# Tuning a minibinder against a DUF3846 protein

The target, a DUF3846 domain-containing protein from Luteococcus sp.: MSTTTQTQTMTVLVLDVDGTLTEQAVEVVGGDTQSLAIPRAAMGPDTMSAQYVGELLDMVVWCDEDGKVKELPSNPVATLAIATAIGLPGDFLVGRIVFVAHDDQERQVSVTQQQHALLAAHVEGAQAIHRMLGCPSVIIC

The starting design, a minibinder of 92 residues: DERDRYREFLLNQVRFFELLLKLIERLLEEAPPSERAGLRFFYLQVKAYKERLESDDDDDRLFPANRLSLSDADRRFFDQFAEVIDALDRRA

The predicted pose of the binder on its target:
């Protein structure tokens, strides 16, 4: 008879370089809801450090701290979507961008269906801008 | 002077978001109905952020001190983005 080991997970949102927004379940190691391992896990196994980008719709926004050095592909939809958090002009996001919810005590928590819907609506706006203007590398990247 | 650099950075951010709002307004005039809800929601978020920048409150959370300077690359990006807006205005 095997013992069940409980794995705590948390749902985060990932905006990929092709502009798609998805939910991703990530493991919360040791119950540490303040760990940078949470956003890092959603970025992929080659991510050594997560970098705080800013906040949008009550979610903290994270990117790969080494993404530009690693030459990860640009993320123009994410760059437009979080312009208020990254302080345009001249800056741009690369790679997968991770959104993590937090509670009133700044602990990381799973995103809600409402947060997902609000971010999706916001991202749809950025997608529309990108589609109507194209994506000239010089402007976004 | 740190206060002068912060003020310049803030004014450039307000100008950038003014241009972005004008772009969204122009796109809304031509957008198909399926795209209008997303564009409108994005517009309102940008507008609210710009209004907070314009309030002249001492809210350090909007701009961390390490983002107070505007590099040459930032200026070139501003100029290129403004040129896209001008081109859209000329098509109207």
């Amino acid at each position: 008879m095997s013992t069940t080991t409980q794995t705590q997970t948390m749902t985060v949102l990932v905006l990929d370089v092709d502009g798609t927004l998805t939910e991703q379940a990530v493991e919360v190691v040791g119950g540490d809801t303040q760990s940078l391992a949470i956003p890092r896990a959603a970025m992929g196994p080659d991510t050594m450090s997560a970098q705080y980008v800013g906040e949008l719709l009550d979610m903290v926004v994270w990117c790969d701290e080494d993404g530009k050095v690693k030459e990860l592909p640009s993320n123009p939809v994410a760059t437009l979507a979080i312009a208020t958090a990254i302080g345009l002009p001249g800056d741009f996001l690369v790679g997968r961008i991770v959104f993590v919810a937090h509670d009133d005590q700044e602990r990381q928590v799973s995103v809600t269906q409402q947060q997902h819907a609000l971010l999706a609506a916001h991202v749809e706006g950025a997608q529309a801008i990108h589609r109507m203007l194209g994506c000239p590398s010089v402007i976004i990247c | 002077d740190e206060r002068d650099r912060y003020r310049e950075f803030l004014l450039n951010q307000v100008r950038f978001f003014e241009l972005l709002l004008k772009l969204i307004e122009r796109l809304l005039e031509e957008a198909p109905p399926s795209e209008r809800a997303g564009l409108r929601f994005f517009y309102l978020q940008v507008k609210a952020y710009k209004e907070r920048l314009e309030s002249d409150d001492d809210d350090d959370r909007l701009f961390p001190a390490n983002r107070l300077s505007l590099s040459d690359a930032d200026r070139r990006f501003f100029d290129q983005f403004a040129e896209v807006i001008d081109a859209l205005d000329r098509r109207a």

The site on the target was largely hydrophobic. It took in the helical stretches Leu80 to Ile86 and Leu118 to Leu133, the loop from Gly87 to Asp91, and Leu56, Leu57, Ile139 and Ile140.

All structures here were computed rather than measured, as was every verdict on whether a change strengthened, weakened or preserved binding. Each trial was made on the template, meaning the best design so far. The first template was the starting design, which had no reliable bound pose.

## Trial 1: F17L

F17L, in the binder's first helix, was predicted to be harmless. It traded an aromatic ring for a smaller hydrophobic side chain, but neither version settled on the target, and the template stayed as it was.

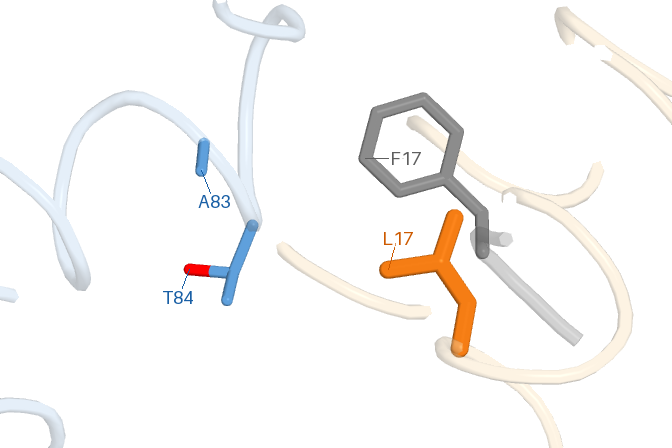
F17L near the target's Ala83 and Thr84, with the old side chain gray, the new one orange and target residues blue. Only one of the repeated predictions is pictured each time, with dashes for its possible hydrogen bonds; some don't hold up in repeat predictions, and the text doesn't count them.

## Trial 2: F42M

Putting flexible methionine into the binder's second helix, F42M, was predicted to be harmful and was dropped. With both poses uncertain, no particular contact could be blamed.

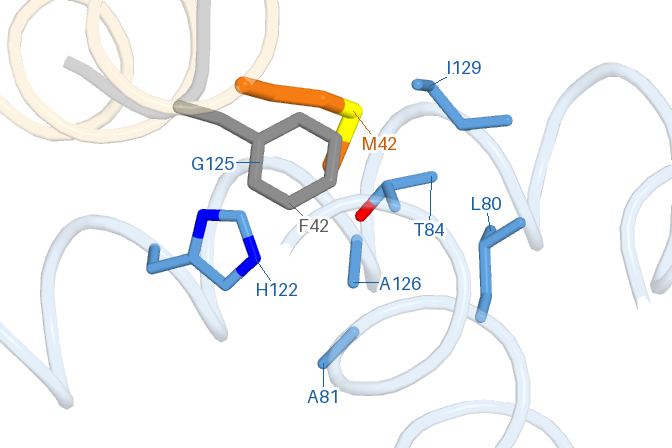
F42M with the target's Leu80, Thr84, His122 and Ile129.

## Trial 3: L39Q

L39Q made a hydrophobic position in the same helix polar, and the prediction was that it did harm. There was again no dependable pose to explain why. The binder kept Leu39.

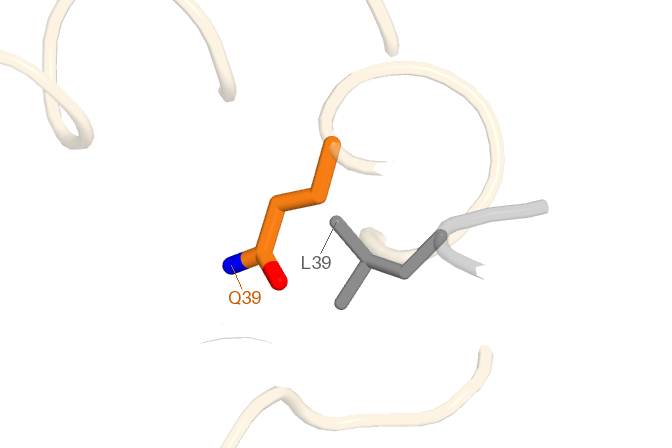
L39Q, with no target residue close enough to draw.

## Trial 4: L27F, L39A, F41E and F78I

Spread over all three binder helices, L27F, L39A, F41E and F78I were together predicted to be harmful. All altered hydrophobic side chains, but without a trustworthy pose or separate tests, none could be singled out. The set was discarded.

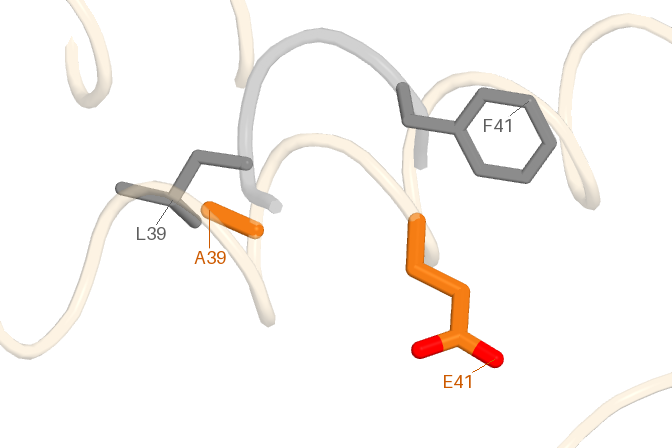
F41E and L39A, with no target residue within drawing range.

## Trial 5: R67K

R67K, in a binder loop, came out as harmless in the prediction. The positive charge was preserved, the placement on the target remained unresolved, and the template kept its arginine.

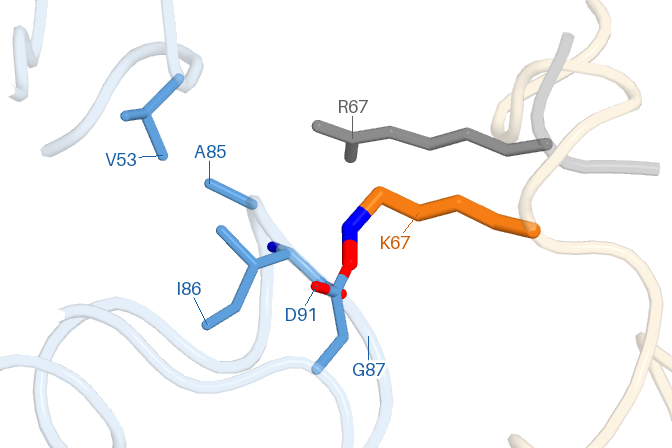
R67K beside the target's Ala85, Ile86, Gly87 and Asp91.

## Trial 6: K22R, F42Y, Y49L and L70F

The combination of K22R, F42Y, Y49L and L70F was predicted to be helpful, and all four entered the template.

A well-defined pose now appeared. In the binder's second helix, Tyr42 lay against the target's Leu80, Thr84, His122, Gly125, Ala126 and Ile129 and hydrogen-bonded to the backbone of Leu80. Tyrosine suits such a spot because it adds a hydroxyl to a ring that can cover hydrophobic surface. Further along that helix, Leu49 touched the target's Thr84. The binder's Arg22 (first helix) and Phe70 (a loop) made no consistent contact. Tyr42 was a plausible contributor, but the credit belonged to the group.

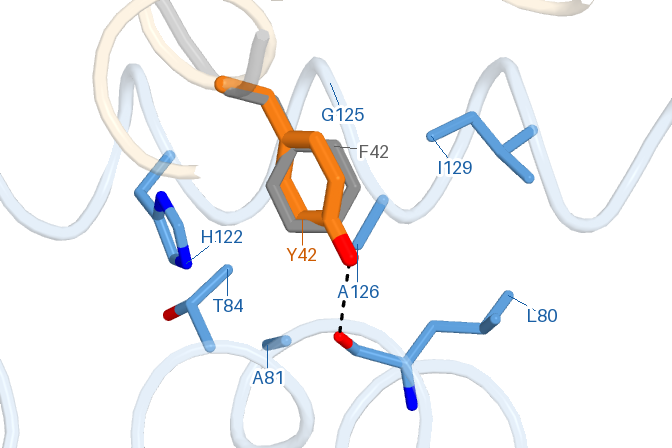
F42Y among the target's Leu80, Thr84, His122, Gly125, Ala126 and Ile129.

## Trial 7: L53F

L53F, late in the binder's second helix, was predicted to be harmless. Neither side chain reliably reached the target, so the extra bulk apparently had nothing to grip. The template was unchanged.

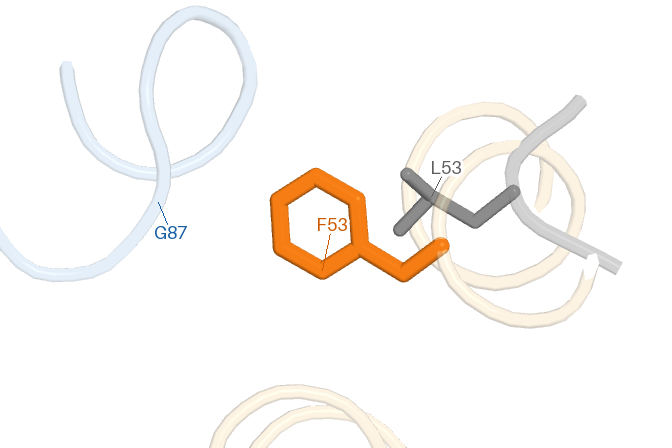
L53F with the target's Gly87.

## Trial 8: Q45F

The computation found Q45F, also in the second helix, helpful, and it was carried forward. Glutamine had touched only the target's His122. Phenylalanine kept that contact and reached Leu56 and Leu57, whose hydrophobic side chains probably suited a ring better than an amide.

The pose shifted too. The binder's Phe16, Ala31 and Glu35 met the target's Thr84, Met132 and Ala128, respectively. Meanwhile the binder's Gln13 lost its contacts with the target's Gly87 and Leu88, including a hydrogen bond to the Leu88 backbone.

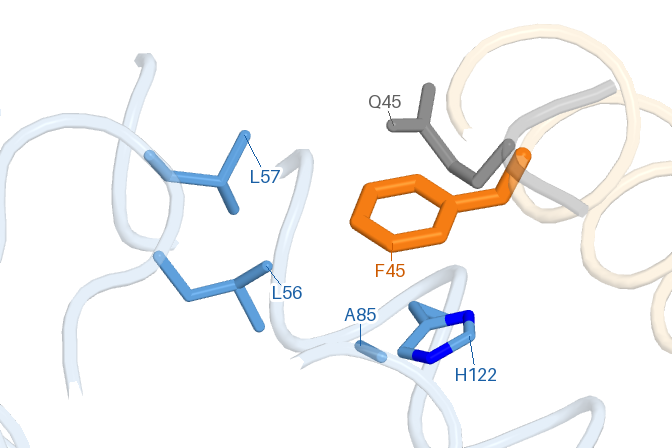
Q45F with the target's Leu56, Leu57, Ala85 and His122.

## Trial 9: D1S

D1S removed a negative charge from the binder's N-terminus and was predicted to be harmful. Neither residue held a steady contact with the target, so the interface offered no explanation. Asp1 stayed.

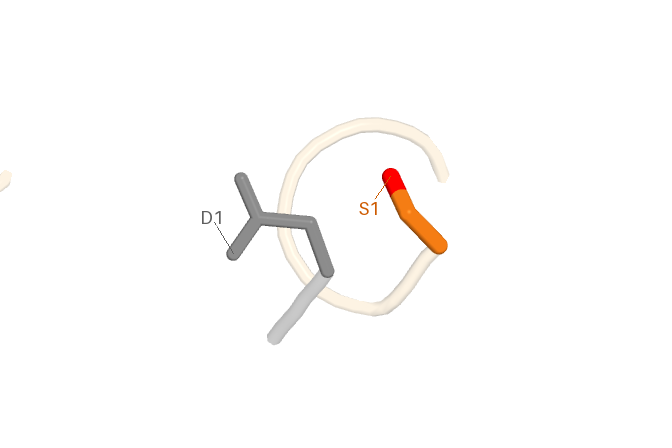
D1S, with no target residue near enough to show.

## Trial 10: N12G

For N12G, in the binder's first helix, the predicted effect was very harmful, and the change was rejected. Asn12 had no stable contact with the target, yet the variant lost its defined pose. Glycine tends to loosen helices, so the damage may have been to the binder's own fold.

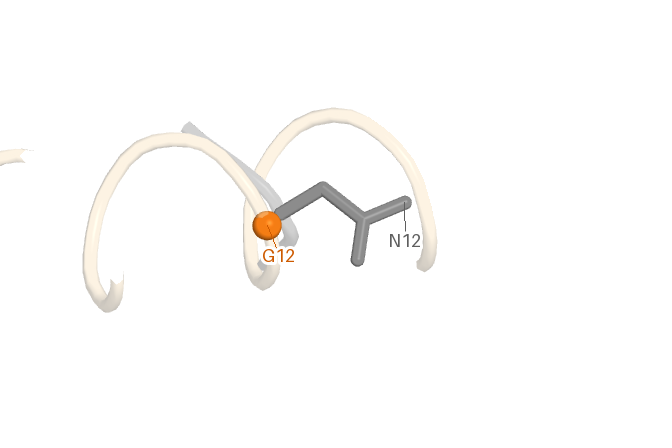
N12G, with no target residue close enough to draw.

## Trial 11: A31K

A31K, in the loop after the binder's first helix, was predicted to be strongly harmful. Alanine had rested against the target's Met132, whereas the lysine variant could not be placed with confidence. A long, charged side chain may have fitted poorly against that hydrophobic neighbor. The template kept alanine.

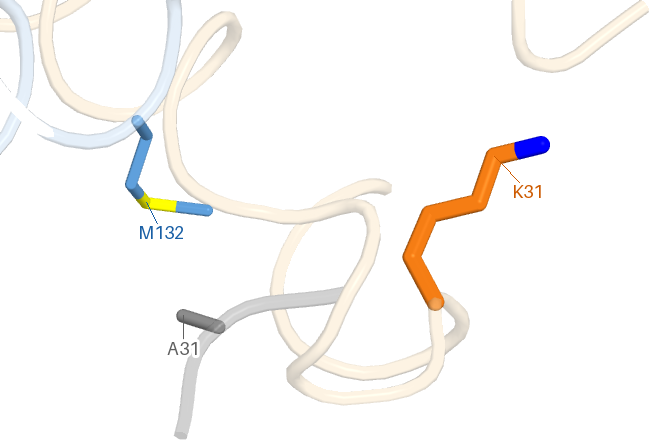
A31K beside the target's Met132.

## Trial 12: R67Q

Replacing the binder's loop arginine with glutamine, R67Q, did major harm in the prediction and was not adopted. Arg67 had hydrogen-bonded to the backbone of the target's Gly87, and the variant had no reliable pose. Shorter, neutral glutamine perhaps lacked the reach or charge needed here. Lysine had retained more of both, though it was tested before any clear pose existed.

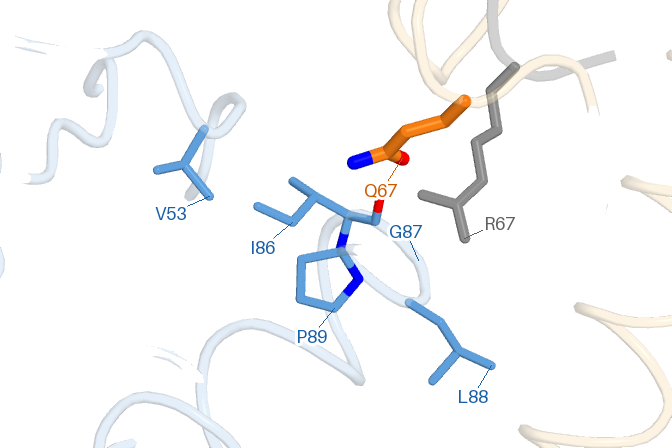
R67Q near the target's Ile86, Gly87, Leu88 and Pro89.

## Trial 13: F63N

F63N, in the same binder loop, was predicted to be very harmful. Phe63 had leaned on the target's Ile86 and Gly87, and with asparagine the pose became uncertain. A small polar group probably could not replace the ring's hydrophobic packing, and Phe63 remained.

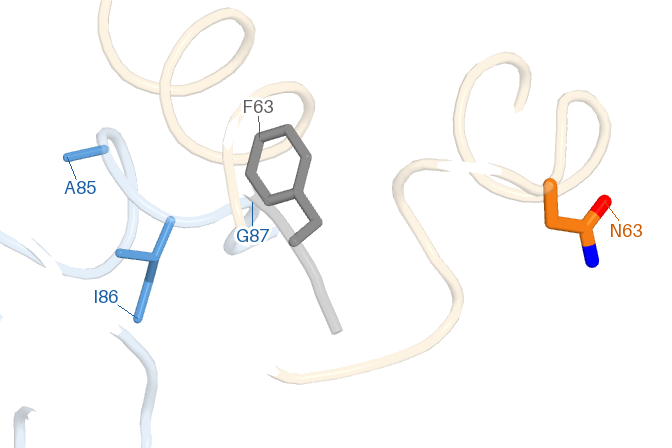
F63N with the target's Ala85, Ile86 and Gly87.

## Trial 14: F17Q

F17Q, in the binder's first helix, was predicted to be strongly helpful and joined the template. Phenylalanine had only grazed the target's Thr84 and Ala85. Glutamine hydrogen-bonded to the backbone of Ala85 and nestled against Ile86 and Gly87. Backbone at the end of a helix often has unpaired polar groups, which an amide can satisfy. Neither phenylalanine nor the leucine tried on the starting design could offer that bond, a likely reason for the gain.

Nearby, the binder's Gln13 gained a hydrogen bond to the target's Ile86 backbone, while its Phe9 and Phe16 reached the target's Leu88 and Gly87, respectively. The binder's Phe63 and Arg67 both let go of Gly87.

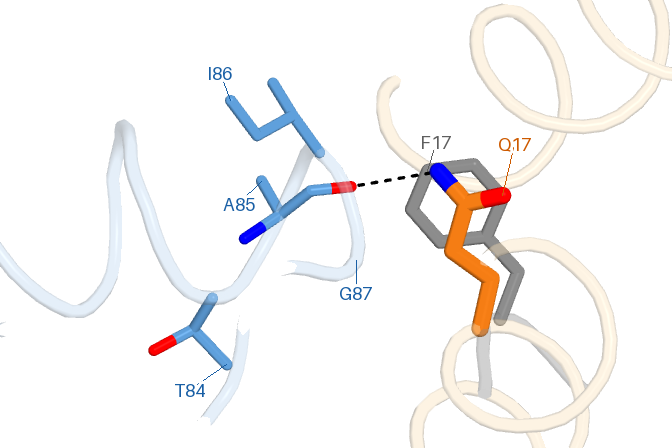
F17Q against the target's Thr84, Ala85, Ile86 and Gly87.

## Trial 15: F16E, L20I, G38E and R67G

Taken together, F16E, L20I, G38E and R67G were computed to be very harmful, and none was kept. In the binder's first helix, Phe16 had covered the target's Thr84, Gly87 and Pro89, and Leu20 had met Thr84. Gly38 in its second helix had brushed the target's Glu124 and Gly125, and Arg67 in its loop had just reached Leu88.

The variant had no dependable pose. Losing the ring or placing a negative charge near the target's Glu124 could have hurt, but the trial did not separate the causes.

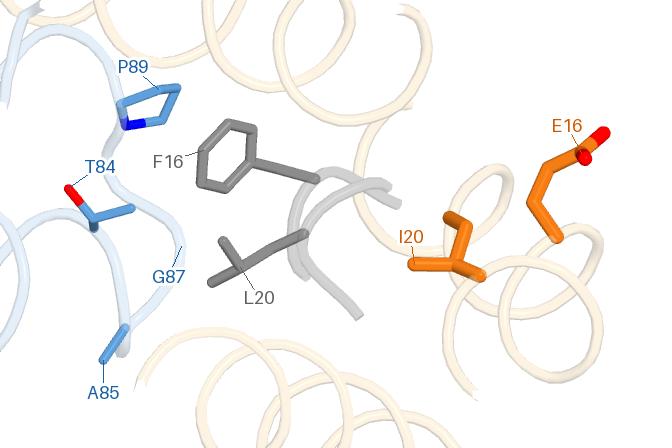
F16E and L20I near the target's Thr84, Ala85, Gly87 and Pro89.

## Trial 16: L27A

L27A, late in the binder's first helix, was predicted to be severely harmful and was set aside. Leucine had packed against the target's Ile129, Met132 and Leu133. Alanine was probably too short to cover that hydrophobic patch, and the variant no longer docked convincingly.

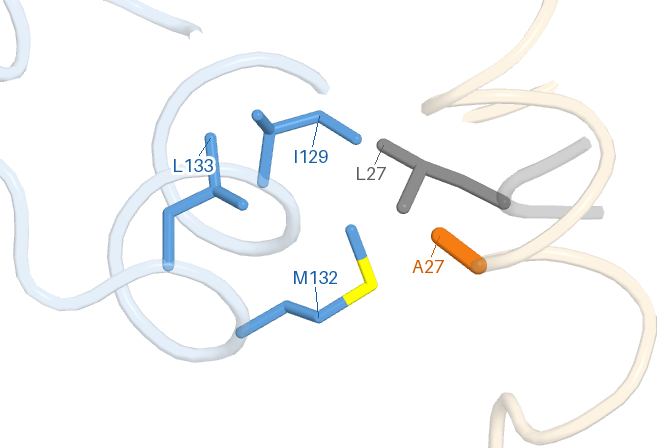
L27A facing the target's Ile129, Met132 and Leu133.

## The final design

The best design came from trial 14 and carried F17Q, K22R, F42Y, Q45F, Y49L and L70F. Its predicted binding was far better than the start's, with a confidently modelled interface.

Its sequence: DERDRYREFLLNQVRFQELLLRLIERLLEEAPPSERAGLRFYYLFVKALKERLESDDDDDRLFPANRLSFSDADRRFFDQFAEVIDALDRRA

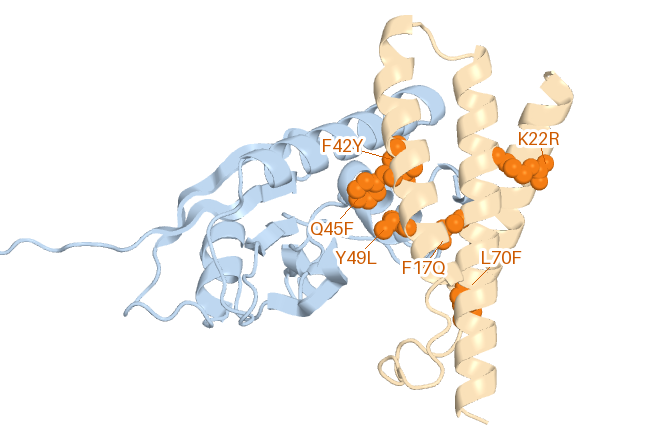
The final complex, with the target pale blue, the binder pale orange and side chains that differ from the start as orange spheres.

## What this target wants

The predictions favored broad hydrophobic coverage with hydrogen bonds to the target's backbone. The clearest single-change evidence supported an aromatic ring at binder position 45 against the target's Leu56, Leu57 and His122, an amide at 17 for the Ala85 backbone, and a sizable hydrophobe at 27 for Ile129, Met132 and Leu133.

Other support came from grouped changes or modelled contacts. The binder's Tyr42 combined packing with a bond to the target's Leu80 backbone, and its Gln13 and Asp74 bonded to the backbones of Ile86 and Gly90. Its Phe16, Leu39, Phe41 and Leu49 extended the hydrophobic face, its Phe77 and Phe81 covered the target's Ile139, and its Glu35 formed a salt bridge with the target's Arg131.

In the templates tested, the predictions disfavored shrinking the binder's Leu27, making its Leu39 or Phe63 polar, and placing methionine at 42, lysine at 31 or glutamine at 67. They also argued against glycine at 12 and serine at 1, so even positions without steady target contacts deserved care.